Editing an antibody Fv against a DUF2249 domain

Target, a DUF2249 domain-containing protein from the Terrabacteria group: MSENTQTANSSQTASAPVETLDVRTIVPMNRHTLIFQTFDALSNGAAFELVNDHDPKPLYYQFAAEMPGAFTWDYIERGPAVWRVRIGKPTKATLETESGKVG

Starting antibody: VH: EVQLVQSGAEVKKPGESLNISCKASGYSFSSSVIAWVRQLPGKGLEWMGIIYIGAGVARYSPSFQGQVTISADKSISTAYLQWRSLKASDSAVYYCARADGLDWSIDLWGRGTLVTVSS VL: QSVLTQPPSVSGAPGQRVTISCAGSSSKIGDGDYFYWYQQLPGTAPKLLIYGNSNRESGVPDRFSGSKSGTSASLAITGLQAEDEADYYCQSLDFSVEPKIVFGTGTKVTVL

Modelled complex:
Amino acid sequence: MSENTQTANSSQTASAPVETLDVRTIVPMNRHTLIFQTFDALSNGAAFELVNDHDPKPLYYQFAAEMPGAFTWDYIERGPAVWRVRIGKPTKATLETESGKVG
Amino acid sequence: EVQLVQSGAEVKKPGESLNISCKASGYSFSSSVIAWVRQLPGKGLEWMGIIYIGAGVARYSPSFQGQVTISADKSISTAYLQWRSLKASDSAVYYCARADGLDWSIDLWGRGTLVTVSS
Amino acid sequence: QSVLTQPPSVSGAPGQRVTISCAGSSSKIGDGDYFYWYQQLPGTAPKLLIYGNSNRESGVPDRFSGSKSGTSASLAITGLQAEDEADYYCQSLDFSVEPKIVFGTGTKVTVL
């Protein structure tokens, strides 16, 4: 199984430095592991932007089931061709106010 | 080799319990999503539920809520489908399958477990 | 509730084109309005044929094609061959409460 690097498509689109992971060019078998590895590597308060060709709602529900209250989810672009979601780890100050966002 | 290996065929009587297993190999089981699908004789595919392996959290189709238990043991890369009390109408083939985390397309299927419940 | 309706059967002679419709009901298919197709050969498990409306899975011949229009999808098989005789299922998601996998009612393709 080969991996595609995410760093070739990095961009900054928010107030904090944000890495971009564009999975539109990654075969389905490789992308799920890469998304969770990217998330796990984040520092508290950091985020990455997932770029996809459809609304990744199933992924949101997996995060909600596995890490309730331990992630943030903000739609940056809502299609129809490009869906961009900022996925991050909360700081202590943001835990209660950021949880529960749903597209 | 990436695969899901299901336990063998079962012949049961009404009222008996059933536990069928689905062992994954060749990929990262602990972060994946497993779906269970029933196929009644001569009928179509019916989604029964899913389990988020990482958290051990199951979600059920309304038709199967309270009828079955979906669980997993990450230490042996195995998902389970369990009945406490079978009915003759439970005679079917049961598939375990891996659902993609981004869209829940099902790109890996077990071979199925034939369950026969004699009235 | 979410229902994906398919014709029970379609048939064609070798070399012909057949289409299989997959019509969504009153569900909120719009939020997860991507369709997937599965082929189930007799006595075997289903296998993924088409994902994301129109993308062929690896190893699937280009005579299989998928398309979507609104809450409906279509699978076309051109150049029909004896080996295409199988059951075909569409699939999508219903996000009306939490995500649910919804399979179509299934279509038997018969090669005459």
């Amino acid at each position: 199984m080969s991996e595609n690097t995410q760093t070739a498509n990095s961009s900054q689109t928010a107030s904090a430095p944000v890495e971009t992971l564009d999975v539109r060019t990654i075969v389905p078998m490789n992308r799920h592991t890469l998304i969770f590895q990217t998330f796990d590597a984040l520092s508290n308060g950091a985020a990455f932007e997932l770029v996809n060709d459809h609304d990744p709602k199933p992924l949101y529900y997996q995060f909600a089931a596995e890490m309730p209250g331990a992630f943030t989810w903000d739609y940056i672009e809502r299609g129809p061709a490009v869906w961009r979601v900022r996925i991050g780890k909360p700081t202590k100050a943001t835990l209660e106010t950021e949880s529960g966002k749903v597209g | 080799e990436v695969q899901l290996v299901q336990s063998g065929a079962e012949v049961k009587k009404p009222g008996e319990s059933l536990n069928i297993s689905c062992k994954a190999s060749g990929y990262s089981f602990s972060s994946s999503v497993i779906a269970w699908v029933r196929q009644l004789p001569g009928k179509g595919l019916e989604w029964m539920g899913i389990i988020y392996i990482g958290a051990g959290v199951a979600r059920y189709s309304p038709s199967f809520q309270g009828q079955v238990t979906i669980s997993a043991d990450k230490s042996i890369s195995t998902a389970y489908l369990q009945w406490r009390s079978l009915k003759a109408s439970d005679s079917a083939v049961y598939y375990c399958a891996r659902a993609d985390g981004l869209d829940w397309s099902i790109d890996l299927w077990g071979r199925g477990t034939l369950v026969t419940v004699s009235s | 509730q979410s229902v994906l309706t398919q014709p029970p059967s379609v048939s064609g002679a070798p070399g012909q084109r057949v289409t299989i419709s997959c019509a969504g009901s009153s569900s909120k298919i719009g939020d997860g309005d991507y369709f997937y197709w599965y082929q189930q050969l007799p006595g075997t498990a289903p296998k993924l044929l088409i994902y994301g409306n129109s993308n062929r899975e690896s190893g699937v011949p280009d005579r299989f094609s998928g398309s979507k229009s609104g809450t409906s999808a279509s699978l076309a098989i051109t150049g029909l061959q004896a080996e295409d005789e199988a059951d075909y299922y569409c699939q999508s998601l219903d996000f009306s409460v939490e995500p649910k996998i919804v399979f179509g009612t299934g279509t038997k393709v018969t090669v005459l």

The starting Fv covered a target loop carrying D53 and H54, flanked by helical stretches from P28 to I35 and from K57 to E66. Numbering is sequential along each chain. Antibody residues are marked VH or VL, and all others are the target's. The baseline is the best design so far, initially the starting Fv. All structures and binding effects were computed, and none was tested experimentally.

1. The edits were S to K at VH position 31, W to F at VH 104 and Y to E at VL 34. The serine's backbone had hydrogen-bonded to Q62, the tryptophan had rested on P58, and the tyrosine had contacted D53 and H54. Predicted binding was essentially no different from the baseline's, so the edits were dropped. Both VH replacements kept their contacts, while VL E34 bonded to H54 but sat near the like-charged D53. Salt bridges from VH D100 and D103 to R31 disappeared, perhaps offset by new VL contacts with D55 and Y61.

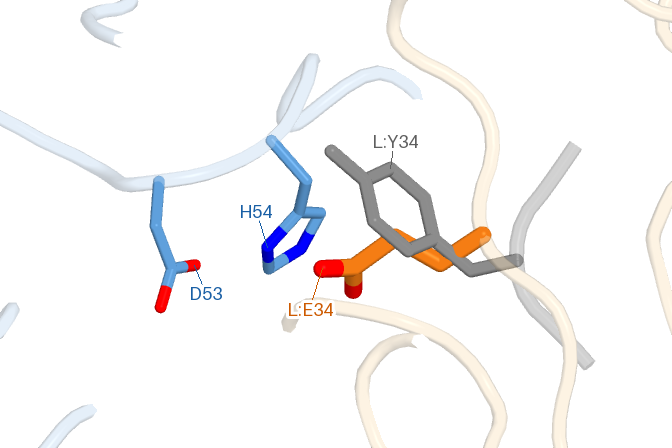
Y to E at VL 34 beside target D53 and H54, with the old side chain gray, the new one orange and target residues blue. Only one of the repeated predictions is pictured each time, with dashes for its possible hydrogen bonds; only those that persist from model to model count as bonds in the text.

2. Here G became D at VH 101, D became H at VH 103 and V became I at VL 97. The glycine had shared a backbone hydrogen bond with L59, the aspartate had paired with R31, and the valine had grazed Y61. Modeled binding deteriorated. VH D101 and H103 bonded to H32 and H54 respectively, but apparently could not make up for losing both R31 salt bridges.

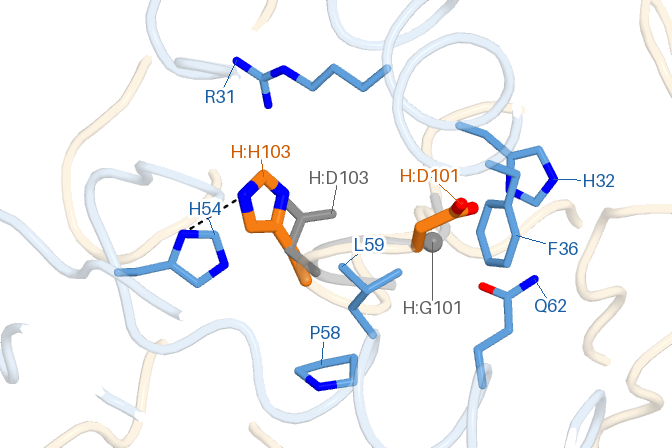
G to D at VH 101 and D to H at VH 103, near target R31, H32, H54 and L59.

3. This variant changed Y to Q at VL 34, Y to Q at VL 51 and F to L at VL 95. The first tyrosine had contacted D53 and H54, the second, in the framework, had no steady partner, and the phenylalanine had lain against K57, P58 and Y61. The prediction was, in a word, better, and this became the baseline. VL Q34 hydrogen-bonded to both D53 and H54, VL Q51 brushed P28, and VL L95 packed against D55 and K57. Backbone bonds formed from VL G32 to D55 and from VL L95 and V97 to K57, suggesting that smaller side chains let the loops settle closer.

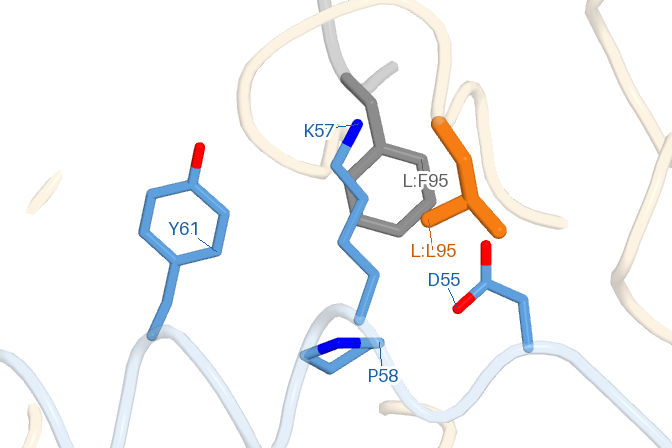
F to L at VL 95, with target D55, K57, P58 and Y61.

4. The edits were A to G at VH 55, L to D at VH 102 and Q back to Y at VL 34. The alanine had touched A65 and E66, the leucine R31 and I35, and the glutamine D53 and H54. The variant was predicted to bind more weakly than the baseline. Despite new hydrogen bonds from VH D102 to H54 and VL Y34 to R31, both R31 salt bridges vanished and VH G55 kept little contact. Putting a charge in the leucine's partly nonpolar surroundings was probably costly.

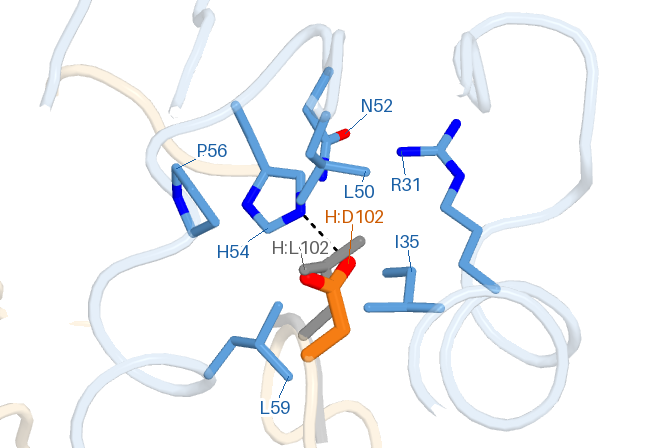
L to D at VH 102, among target R31, I35, H54 and L59.

5. Three VH edits came together: G to R at position 54, L to E at 102 and D to W at 103. The glycine had skimmed E66, the leucine had packed against R31 and I35, and the aspartate had paired with R31. Computed binding declined. VH R54 formed a salt bridge with E66, and VH E102 and W103 both bonded to N52. The likely price was the loss of both R31 salt bridges and the VL contacts with D55.

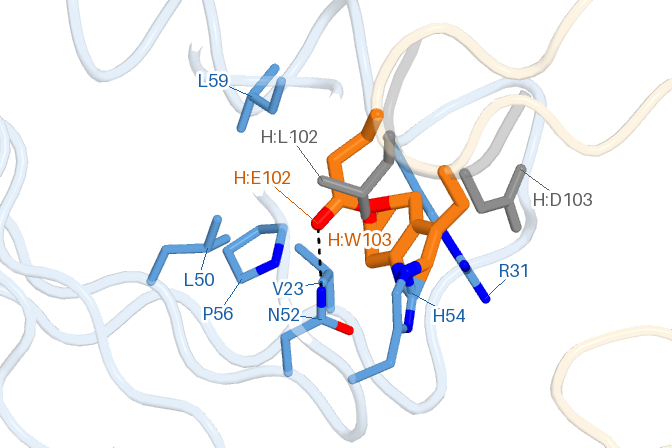
L to E at VH 102 and D to W at VH 103, near target R31, N52, H54 and L59.

6. Next, D became N at VH 100, D became W at VH 103 and V became P at VL 97. Both aspartates had paired with R31, and the valine's backbone had bonded to K57. The predicted result was far worse. VL P97 kept its bond, but VH N100 found no steady partner. VH W103 covered P28, R31 and H54, yet packing seemed a poor substitute for negative charge beside the arginine.

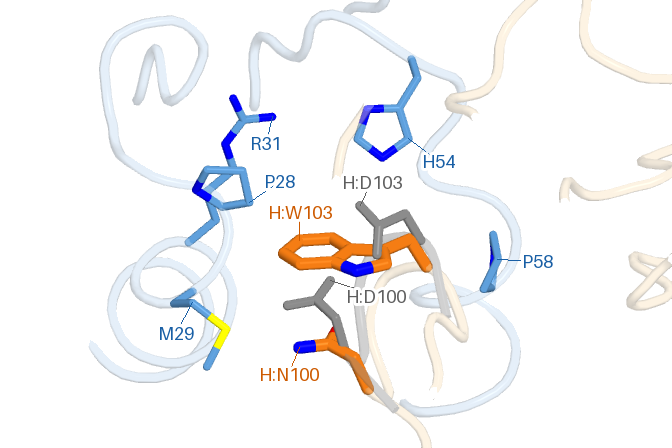
D to N at VH 100 and D to W at VH 103, with target P28, R31 and H54.

7. The edits were A to P at VH 55, G to M at VL 32 and Y to Q at VL 36. The alanine had touched A65 and E66, the glycine had bonded to the D55 backbone, and the tyrosine had no regular contact. This variant was modeled as a weaker binder. VH P55 retained the packing and VL Q36 stayed unengaged, but VL M32 lost the D55 bond. That loop may have depended on glycine's compactness or flexibility.

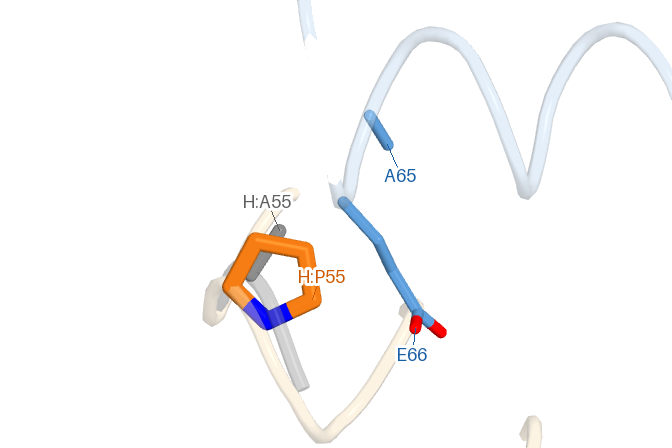
A to P at VH 55, beside target A65 and E66.

8. In VH, V became I at position 33, I became M at 34 and S became T at 105. Only the valine had reached the target, lightly, at Q62. Predicted binding improved, and the variant became the baseline. VH I33 packed against Q62, VH T105 grazed P28 and R31, and VH M34 made no steady contact. VH D103 gained a bond to H54, while VH L102 left I35. Modest added bulk may have refined the fit, though no edit could be credited alone.

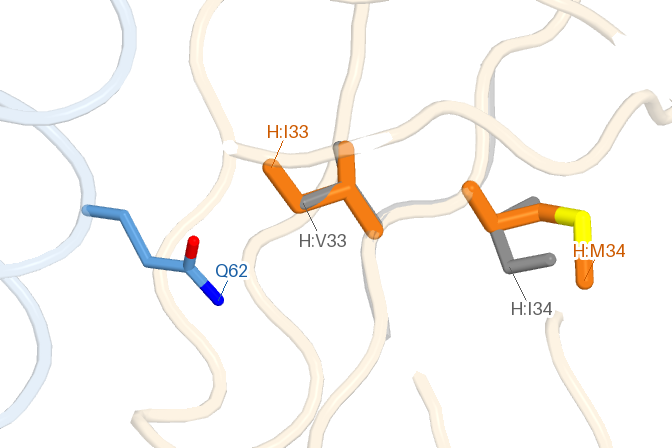
V to I at VH 33 and I to M at VH 34, with target Q62.

9. Three VL edits followed: G to D at position 32, Q to D at 34 and V to G at 97. The old residues had hydrogen-bonded to D55, H54 and K57 respectively. The computed outcome was much worse. VL G97 preserved its backbone bond, but the aspartates lost the other two and made only glancing contacts. Repulsion from the acidic D53 and D55 probably contributed.

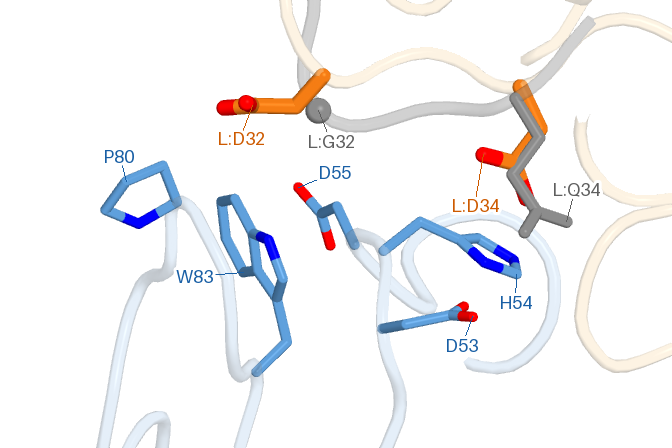
G to D at VL 32 and Q to D at VL 34, near target D53, H54, D55 and W83.

10. The edits were G to K at VH 54, D to I at VL 33 and E to I at VL 98. The glycine had skimmed E66, the aspartate had brushed H54, and the glutamate had rested on Y61. The variant was predicted to be a stronger binder and became the baseline. VH K54 packed against E66, VL I98 lay on Y61, and VL I33 had no steady contact. VH V57 and R59 also engaged A65 and Y61. Plausibly, isoleucine suited the aromatic ring, and shedding negative charge suited the target's acidic patches.

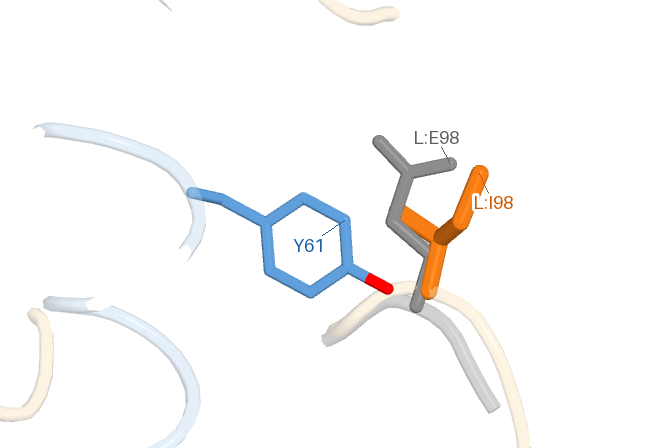
E to I at VL 98, beside target Y61.

11. Here Y became N at VH 52, I became V at VL 98 and P became E at VL 99. All three had packed against Y61, with the tyrosine also covering Q62 and A65, and the proline K57 and P58. Modeled binding fell sharply. VH N52 bonded to E66, but of the three only VL E99 still touched Y61, and VH D100 lost R31. Stripping nonpolar cover from this helix likely loosened the wider interface.

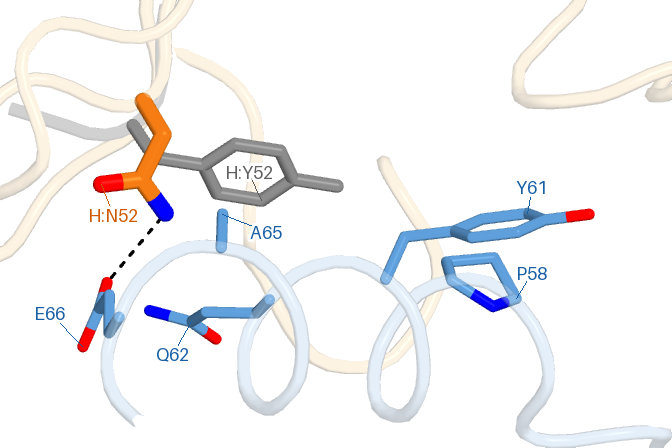
Y to N at VH 52, with target Y61, Q62, A65 and E66.

12. This variant changed D to Y at VH 100, D to N at VH 103 and L to K at VL 95. The aspartates had paired with R31, and the leucine had contacted D55, K57 and P58. The prediction was far worse, and no reliable binding arrangement emerged. New contacts were therefore unknown, but removing both acids and introducing a lysine near K57 were plausible causes.

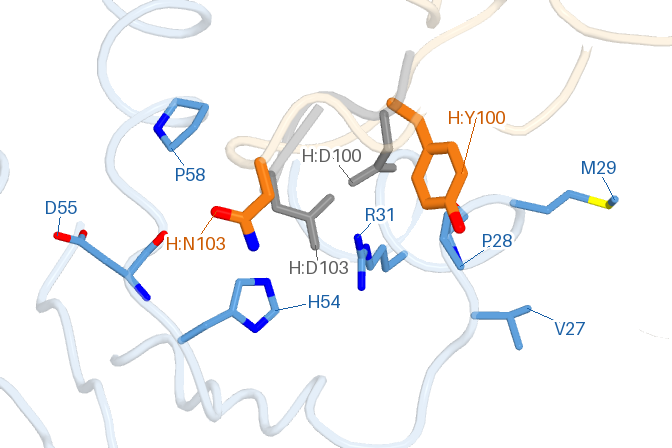
D to Y at VH 100 and D to N at VH 103, overlaid on the baseline's pose near target P28, R31 and H54.

13. The edits were Y to D at VH 52, L to V at VH 102 and L to W at VL 93. The tyrosine had covered Y61, Q62 and A65, VH L102 had met R31, P56 and L59, and VL L93 had grazed P58. The variant was expected to bind less well. VH V102 shifted to H32 and I35, and VL W93 reached H54. VH D52 left Y61 and approached the like-charged E66, which probably hurt, as did VH D100 losing R31.

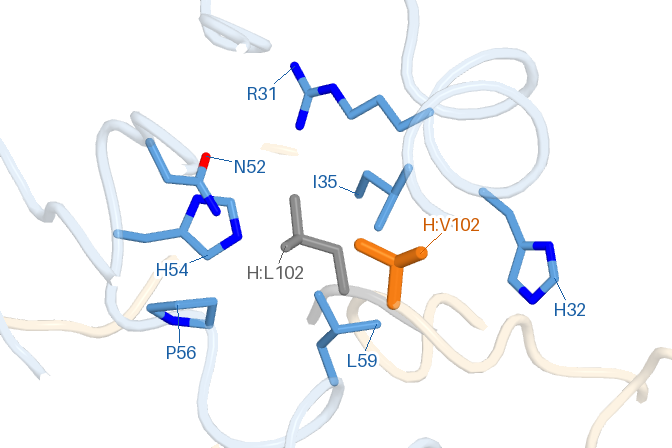
L to V at VH 102, among target R31, H32, I35 and L59.

14. Next came L to D at VH 102, G to E at VL 32 and Q to Y at VL 34. The leucine had packed against R31, P56 and L59, while the glycine and glutamine had bonded to D55 and H54. Predicted binding worsened. Yet VH D102 paired with R31, VL E32 kept the D55 bond and reached W83, and VL Y34 bonded to R31 and D53. These gains did not explain the result, though burying charge and losing VH contacts with Y61 and A65 may have outweighed them.

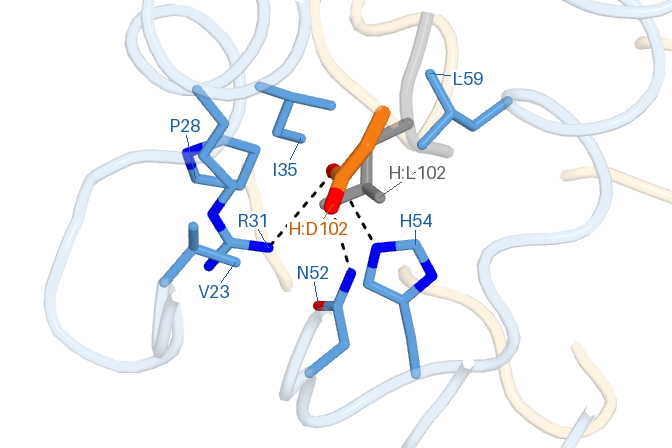
L to D at VH 102, with target R31, I35, N52, H54 and L59.

15. In VH, K became R at position 54, A became Q at 55 and W became F at 104. The lysine had touched E66, the alanine A65 and E66, and the tryptophan P58. The computed outcome was worse. VH R54 formed salt bridges with D40 and E66, and VH F104 stayed on P58. However, VH Q55 left A65, and VH Y52 and R59 left Y61, suggesting that the bulkier loop sat less well on the helix.

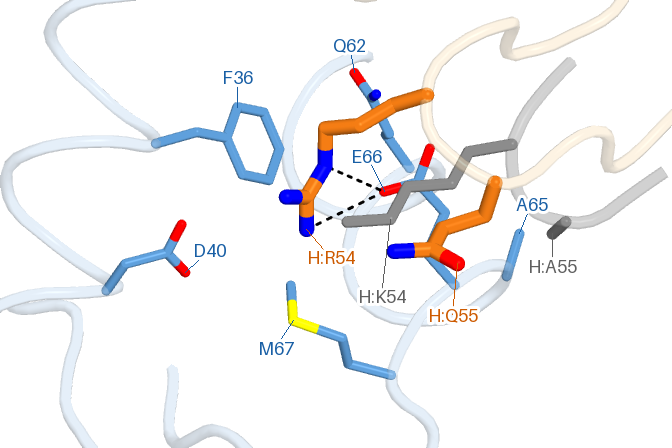
K to R at VH 54 and A to Q at VH 55, near target F36, D40, A65 and E66.

The best design was variant 10, which also carried the edits of variants 3 and 8. It was predicted to bind far better than the starting Fv, with a confidently modeled interface.

Final antibody: VH: EVQLVQSGAEVKKPGESLNISCKASGYSFSSSIMAWVRQLPGKGLEWMGIIYIKAGVARYSPSFQGQVTISADKSISTAYLQWRSLKASDSAVYYCARADGLDWTIDLWGRGTLVTVSS VL: QSVLTQPPSVSGAPGQRVTISCAGSSSKIGDGIQFYWYQQLPGTAPKLLIQGNSNRESGVPDRFSGSKSGTSASLAITGLQAEDEADYYCQSLDLSVIPKIVFGTGTKVTVL

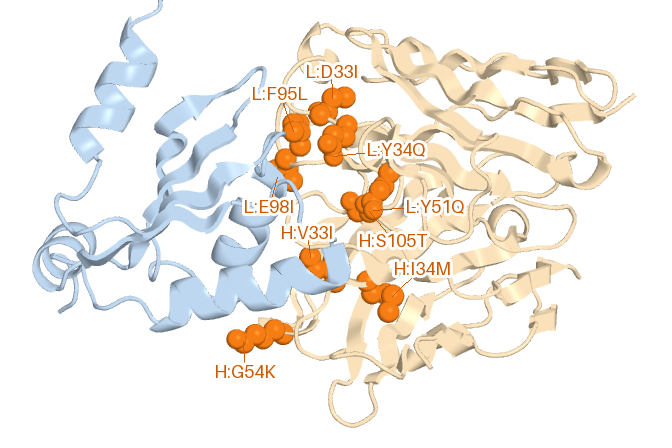
The final complex, with the target pale blue, the antibody pale orange and side chains that differ from the start as orange spheres.

Because edits came in groups, preferences at single positions remained inferences. At R31, the predictions favored aspartates at VH 100 and 103, with a nonpolar leucine at VH 102 against R31, P56 and L59. Along the loop from D53 to D55, they favored glycine at VL 32 for a backbone bond and neutral, polar glutamine at VL 34 for H54. The helix beginning at K57 suited aromatic or nonpolar cover from VH Y52 and W104 and VL L95, I98 and P99, with a small alanine at VH 55 and lysine at VH 54 beside E66. The predictions disfavored removing the acids facing R31, placing charge at VH 102, crowding acids near D53, D55 or E66, and giving up packing on Y61 for extra polar contacts.